# Interface replacements in a nanobody against a putative Se/S carrier protein

The starting design was a nanobody directed at a putative Se/S carrier protein-like domain-containing protein from Negativicutes.

Starting nanobody: EVQLVESGGGLVQPGGSLRLSCAASGFTIRDYAMSWVRQAPGKGLEWIGRIYTFGPLLYNPSLQSLVTISRDNSKNTLYLQMNSLRAEDTATYYCARLYSRRGRNMDYWGQGTTVTVSS

Target: MISFDSVHQSIKAEKVLGQNGMDFYVLPTPREIDISCGQCLLFKASQQVAIMQLFAVGKVRWSKLFRRIAVGQTYLYEKITEYGGSRGTTADI

Here is the predicted structure of the unmutated complex.
């Protein structure tokens, strides 16, 4: 699952993914992970590498990437990385 | 009206090569991911590969060394180059325009072109 800091970037992401035939769902941002944008995109982990490449080339600014884990009748969200994680450490230098 | 028209199929000898074309109309091929898929007689669909809008290519690993997908945006045409053809490559070959929105698959398919590899 991937979050955005702006609605404009989430809409841009939907267009880029849709035009490339990626399978995804639009979900309300879970309260426990972020409140900056009301929408997240959910997709299968098998598509993650392709989706990240499409966002990089399409200049889509995402915020955080999470793994969604089913726990009974609810979900747990585990942060994997954030936009500019490795690059953010280096670029801030 | 969206149309995809595959051509270049026919009879070819084992070890031979063939280039298939997919002429697109009603949309700009550069704006969508495109794919090649085949169906051998009496078999299910087998994915061959995908070309994304920004150029990255993804191939079925079992076919990667035998096929090349390319796109000519000026002719609005997708190509499939096939080499070292075998009898098991006999199939109907389809091109597709890929599109998805919010879990809805809205792919558009051509009618296909038939390739027969006969010894």
């Amino acid at each position: 699952m991937i979050s955005f800091d702006s609605v404009h970037q989430s809409i841009k992401a939907e267009k880029v993914l849709g035009q490339n035939g990626m399978d995804f769902y639009v979900l309300p941002t879970p309260r426990e992970i972020d409140i900056s944008c009301g929408q997240c995109l959910l997709f299968k982990a098998s598509q993650q590498v392709a989706i990240m490449q499409l966002f990089a080339v399409g200049k889509v600014r995402w915020s955080k990437l999470f793994r969604r884990i089913a726990v009974g009748q609810t979900y747990l969200y585990e942060k994997i990385t954030e936009y500019g994680g490795s690059r953010g450490t280096t670029a801030d230098i | 009206e969206v149309q995809l028209v595959e051509s270049g199929g026919g009879l070819v000898q084992p070890g031979g090569s063939l280039r298939l074309s997919c002429a697109a109309s009603g949309f700009t091929i550069r704006d969508y991911a495109m794919s090649w898929v085949r169906q051998a007689p009496g078999k299910g669909l087998e994915w061959i590969g995908r070309i994304y809008t920004f150029g990255p290519l993804l191939y079925n690993p079992s076919l990667q060394s035998l096929v090349t997908i390319s796109r000519d945006n000026s002719k609005n045409t997708l190509y499939l180059q096939m080499n070292s053809l075998r009898a098991e490559d006999t199939a109907t070959y389809y091109c597709a325009r890929l599109y998805s929105r919010r879990g809805r698959n809205m792919d558009y398919w051509g009618q296909g072109t038939t390739v027969t590899v006969s010894s």

Numbering is sequential along each chain, not by an antibody scheme. All structures and effects were computed, not measured.

The nanobody sat across a helix end and the following loop and strand. In CDR1, Ala33 made a backbone hydrogen bond with target Gln19. In CDR2, Thr53 hydrogen-bonded to target Asn20, Tyr52 lay against target Asn20, Met22 and Leu54, and Phe54 rested on a second helix. In CDR3, Ser100 and Gly103 paired with the backbones of target Gly18 and Phe24, while Arg102 formed a salt bridge with target Glu14.

## T53H+S100M

T53H+S100M was predicted to impair binding, and the mutant could not be placed reliably. Both replacements put bulky side chains where small ones had fitted against target Asn20 and Gly21, so crowding was a possible cause.

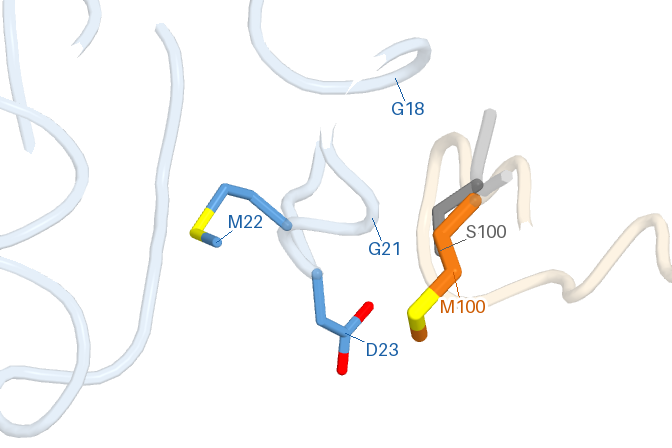
S100M beside target Gly18 and Gly21, with the old side chain gray, the new one orange and target residues blue. Throughout, dashed lines are the polar contacts of just the one model drawn; some don't hold up in repeat predictions, and the text doesn't count them.

## D31L+A33S+F54Y

D31L+A33S+F54Y came out behind in the prediction, with no dependable structure. Asp31 had only grazed target Gln19. The other replacements added hydroxyls where nonpolar groups had met target Asn20 and the second helix, and these may have been costly to bury.

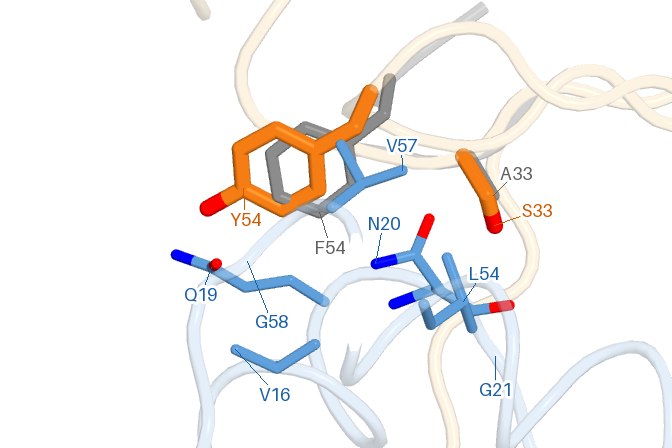
F54Y and A33S with target Asn20, Leu54 and Val57.

## D31S+Y52H

The D31S+Y52H mutant was expected to be a weaker binder. Its placement was uncertain, but the smaller, more polar histidine may have covered target Met22 and Leu54 less well than tyrosine.

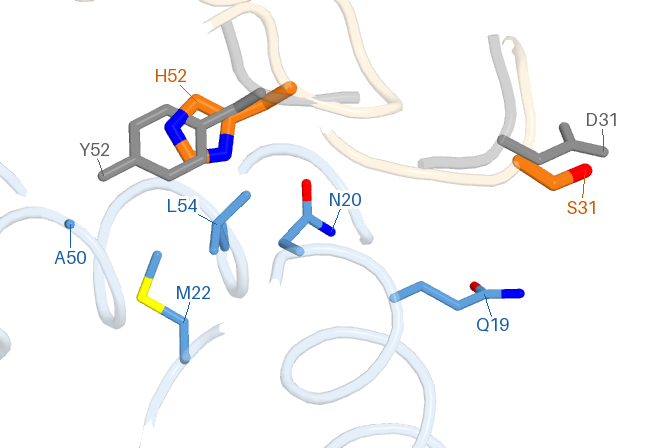
Y52H and D31S near target Gln19, Met22 and Leu54.

## R102T

On the starting design, R102T was predicted to be harmful. Arginine had paired with target Glu14 and leaned on target Val26. Without a trustworthy model of the mutant, what threonine did in its place remained unknown.

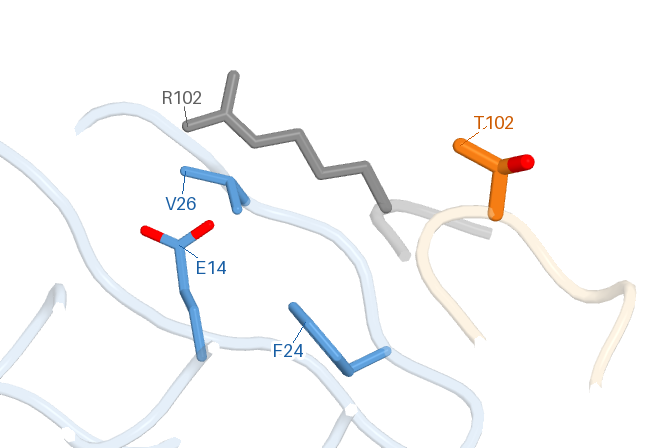
R102T with target Glu14, Phe24 and Val26.

## Y99H+R101H+N105R

Y99H+R101H+N105R was predicted to improve binding and became the current lead. Whereas Asn105 had made no lasting contact, Arg105 formed a salt bridge with target Asp23 and a hydrogen bond to the backbone of target Gly21. His99 kept tyrosine's contact with target Gly18 but not Gln19, and position 101 stayed unengaged. Arginine's reach and charge plausibly helped, although this mutant did not separate the three effects.

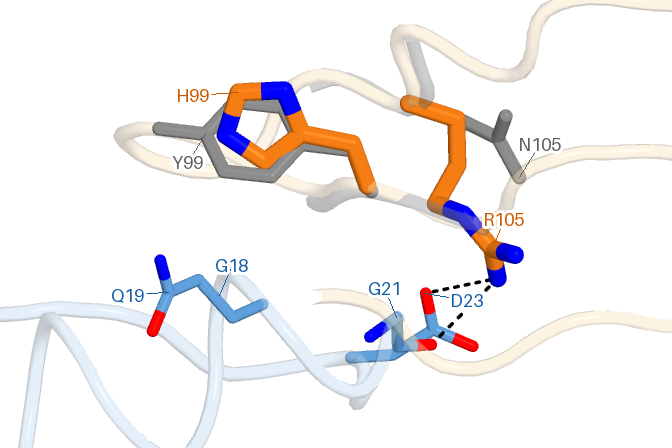
Y99H and N105R beside target Gly18, Gly21 and Asp23.

## H99Y+M106S+D107L

H99Y+M106S+D107L was predicted to destabilize the complex severely, and no reliable arrangement emerged. His99 had touched target Gly18, but neither Met106 nor Asp107 had steadily engaged the target. They may instead have supported the shape of CDR3.

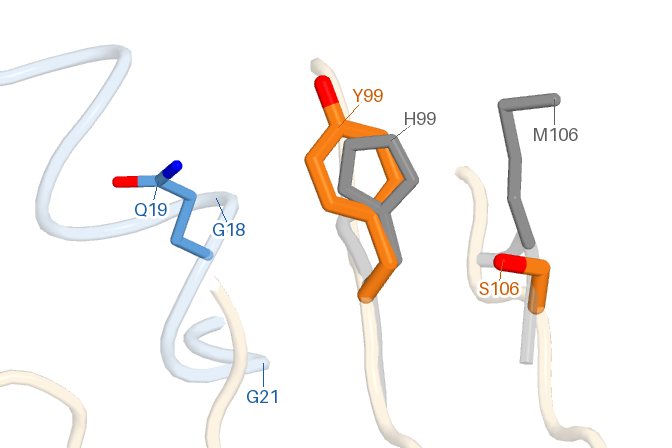
H99Y and M106S with target Gly18, Gln19 and Gly21.

## F54I+P56L

The F54I+P56L mutant was expected to be a stronger binder and took over as the current lead. Binder Phe54 had covered target Val57 and Gly58; isoleucine instead met target Gln53, Leu54 and Val57. Leu56 brushed target Gln53, where proline had made no steady contact. A branched aliphatic side chain may have fitted this helix better than a flat ring.

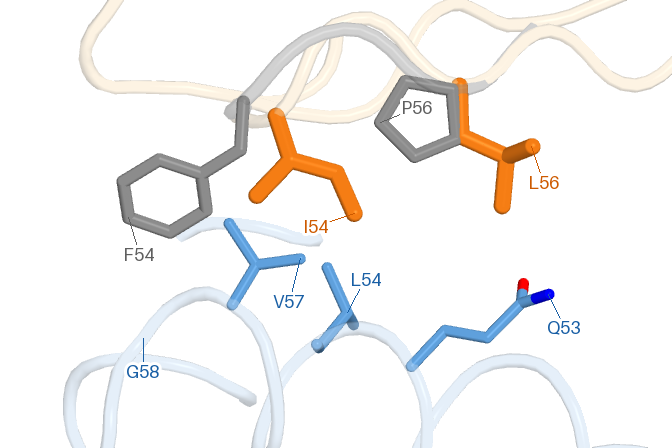
F54I and P56L against target Gln53, Leu54 and Val57.

## D31S+S100D+G103S

D31S+S100D+G103S fell far behind in the prediction and could not be positioned with confidence. In the current lead, Ser100 hydrogen-bonded to the backbones of target Gly18 and Met22, a setting probably ill suited to a negative charge. Replacing Gly103, near target Phe24, may also have constrained CDR3.

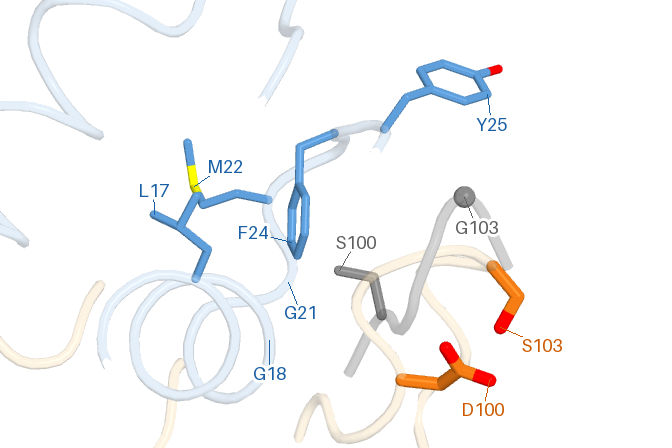
S100D and G103S near target Gly18, Met22 and Phe24.

## R105L

R105L was predicted to impair binding. Leucine could supply neither the salt bridge to target Asp23 nor the hydrogen bond to target Gly21, and it found no substitute contact. This single replacement supported a real role for Arg105 in the modelled interface.

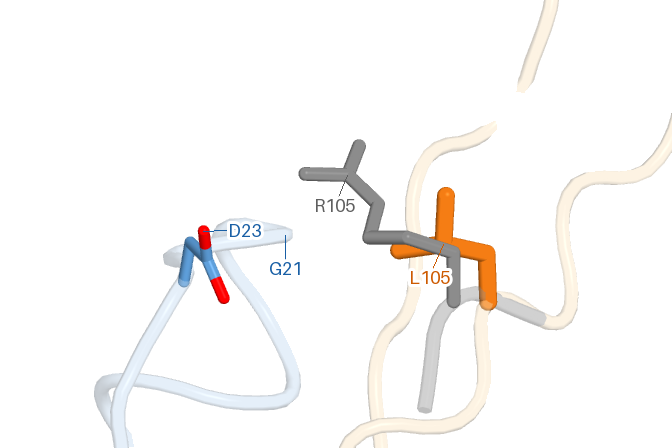
R105L with target Gly21 and Asp23.

## D31T+Y52K+S100H

D31T+Y52K+S100H was predicted to be very harmful, and its binding mode was unresolved. Beyond the peripheral change at binder position 31, lysine may have brought charge against hydrophobic target Met22 and Leu54, while histidine may have crowded the loop that Ser100 had bonded to.

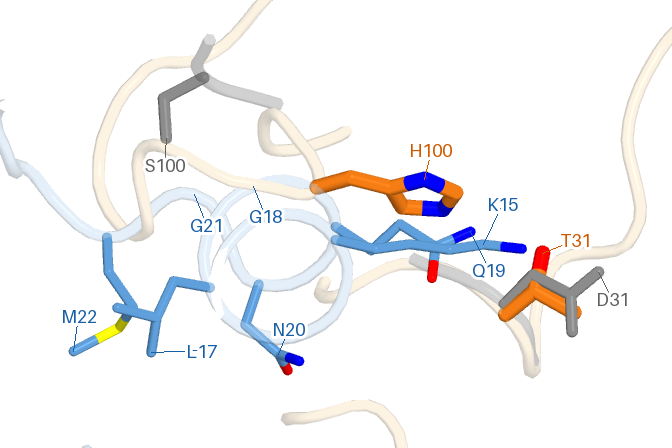
S100H and D31T, overlaid on the earlier design's pose, near target Gly18, Gln19 and Met22.

## A33S+S100D

A much weaker binder was expected from A33S+S100D, which yielded no credible placement. Both original residues had made backbone-to-backbone hydrogen bonds at the target's helix end, where added polarity or charge may have been hard to accommodate. Neither replacement was tested alone.

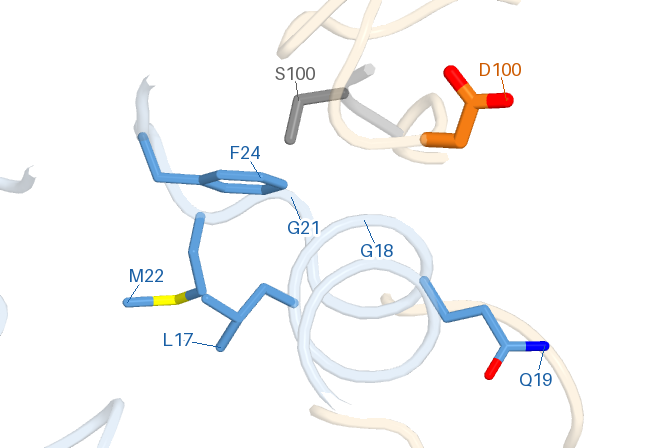
S100D beside target Gly18, Gly21 and Met22.

## D31N+Y52M+G103L

D31N+Y52M+G103L was predicted to impair binding greatly, leaving the geometry uncertain. Possible causes included losing the aromatic ring against target Met22 and Leu54, and introducing a bulky leucine beside target Phe24.

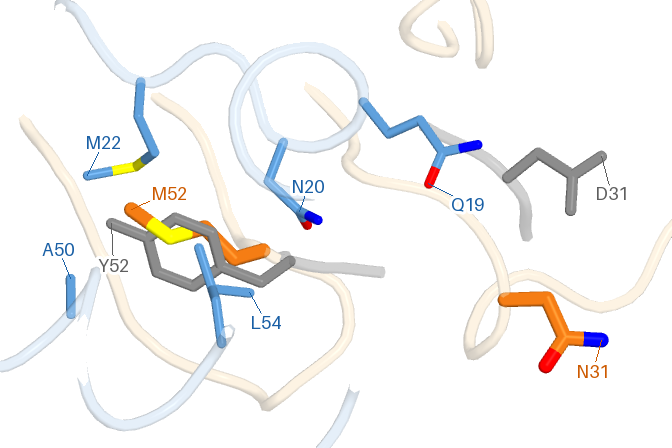
Y52M and D31N with target Gln19, Met22 and Leu54.

## R30S+H99Y

R30S+H99Y was predicted to be harmless but offered no gain, so the current lead stood. Binder position 30 remained out of steady contact. Tyr99 regained target Gln19, while Arg105 lost its hydrogen bond to target Gly21, perhaps an even trade.

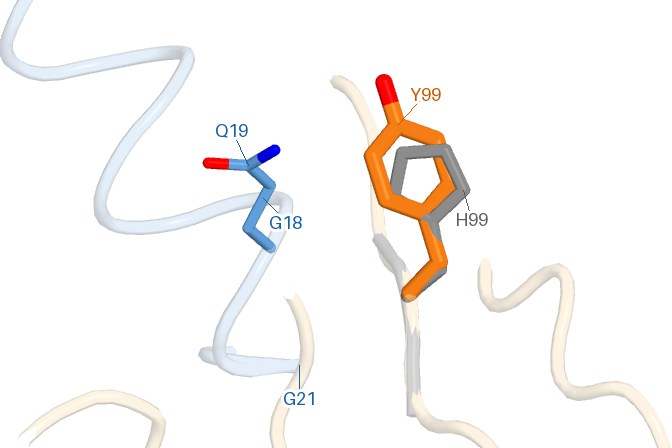
H99Y near target Gly18, Gln19 and Gly21.

## L98H

L98H was predicted to destabilize the complex strongly. Leucine had lightly touched target Gly18, Gln19 and Gly21. Histidine settled against the last of these, and binder Arg50 and Arg105 lost their hydrogen bonds to the backbones of target Asn20 and Gly21. The polar ring apparently disturbed the surrounding network.

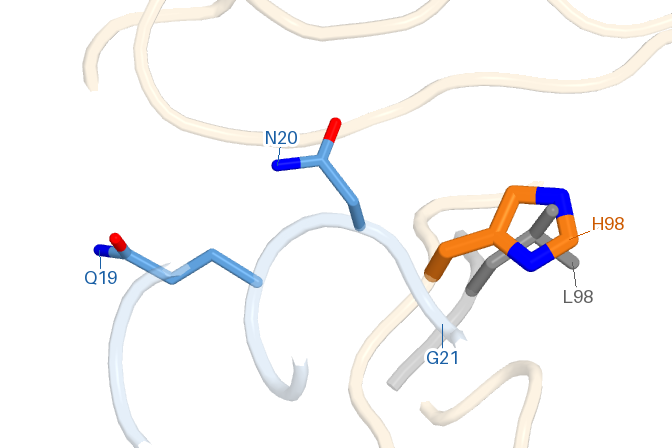
L98H with target Gln19, Asn20 and Gly21.

## I54F+L98I+R102P

The prediction put I54F+L98I+R102P far behind. Phenylalanine returned to target Val57 and Gly58, Ile98 pressed on target Gly21, and Arg105 lost its hydrogen bond there. Pro102 exchanged the salt bridge for packing against target Phe24 and Val26. No single replacement could be blamed.

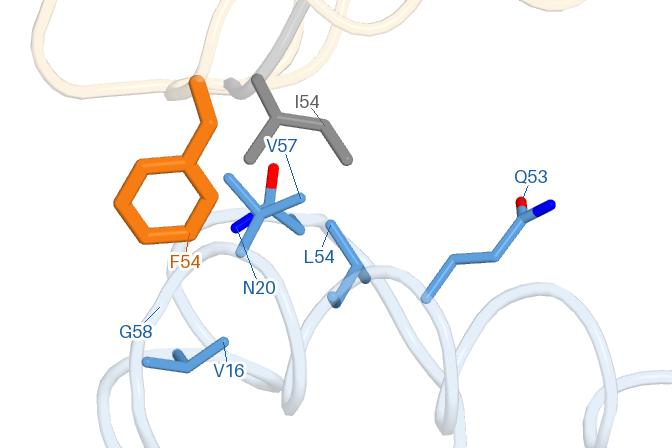
I54F beside target Gln53, Leu54, Val57 and Gly58.

## R102T in the current lead

This time R102T was predicted to stabilize the complex, and it was carried forward. Threonine gave up the salt bridge with target Glu14 but lay against target Tyr25 and Val26, hydrogen-bonding to the latter's backbone. A short, branched, polar residue plausibly suited this strand. Since the same replacement had come out behind on the starting design, its value evidently depended on the intervening changes.

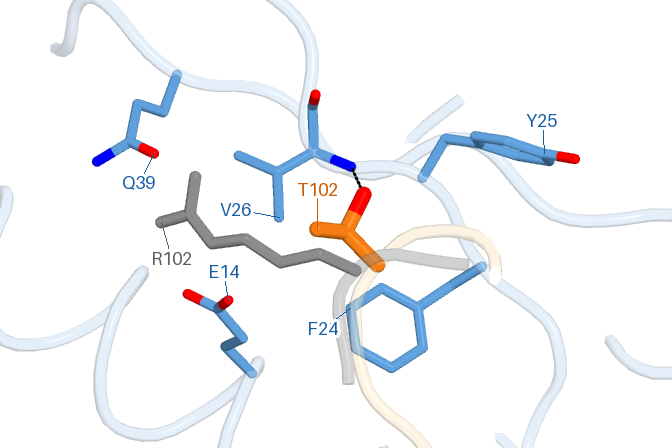
R102T with target Glu14, Tyr25 and Val26.

## T53V+H99Y

T53V+H99Y was expected to give a far weaker binder. Valine kept the backbone hydrogen bond to target Asn20 but lacked the hydroxyl for the second one, and Tyr99 again reached target Gln19. Binder Tyr52 and Ile54 lost contact with target Ala50 and Gln53, respectively. Because H99Y had been tolerated alongside R30S, the missing hydroxyl was the likelier cause.

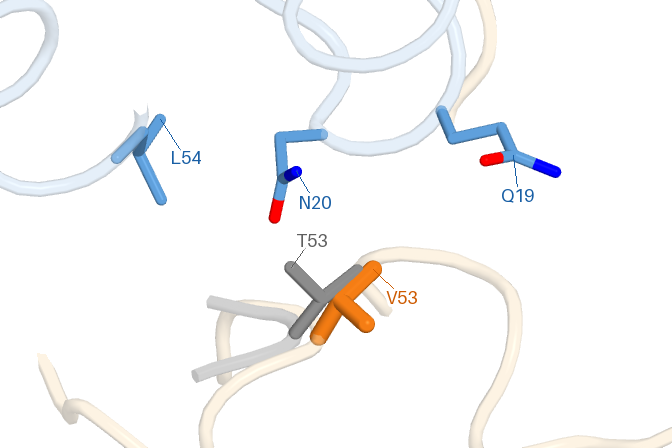
T53V near target Gln19, Asn20 and Leu54.

## The final design and what the predictions favor

The best design carried F54I+P56L+Y99H+R101H+R102T+N105R. It was predicted to bind far better than the start, with moderate confidence in the modelled interface.

Final nanobody: EVQLVESGGGLVQPGGSLRLSCAASGFTIRDYAMSWVRQAPGKGLEWIGRIYTIGLLLYNPSLQSLVTISRDNSKNTLYLQMNSLRAEDTATYYCARLHSHTGRRMDYWGQGTTVTVSS

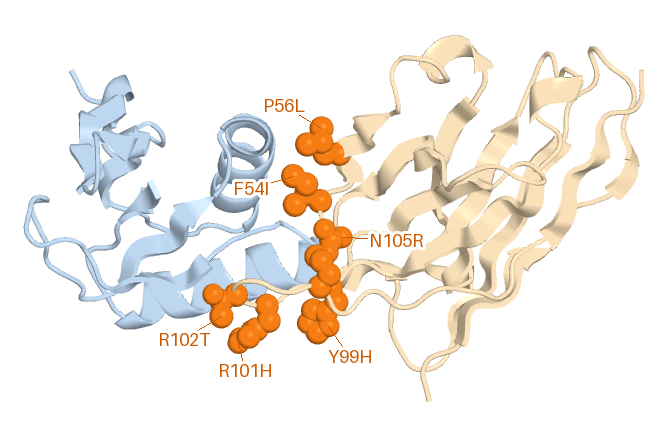
The final complex, with the target pale blue, the binder pale orange and side chains that differ from the start as orange spheres.

The predictions favor a binder that follows the target's backbone from Gly18 to Val26 with small, hydrogen-bonding residues: Ala33, Ser100, Gly103 and, in the final context, Thr102. They also favor a hydroxyl at binder position 53 for target Asn20 and a long, positive side chain at 105 for target Asp23. The hydrophobic patch of target Met22, Leu54 and Val57 appears best served by aromatic Tyr52 and branched Ile54.

The clearest changes to avoid in the binder are histidine at 98 and leucine at 105. Bulk or charge at 100, replacing Gly103 and giving up Tyr52 or Thr53 also look unfavorable, although that evidence came only from combined replacements.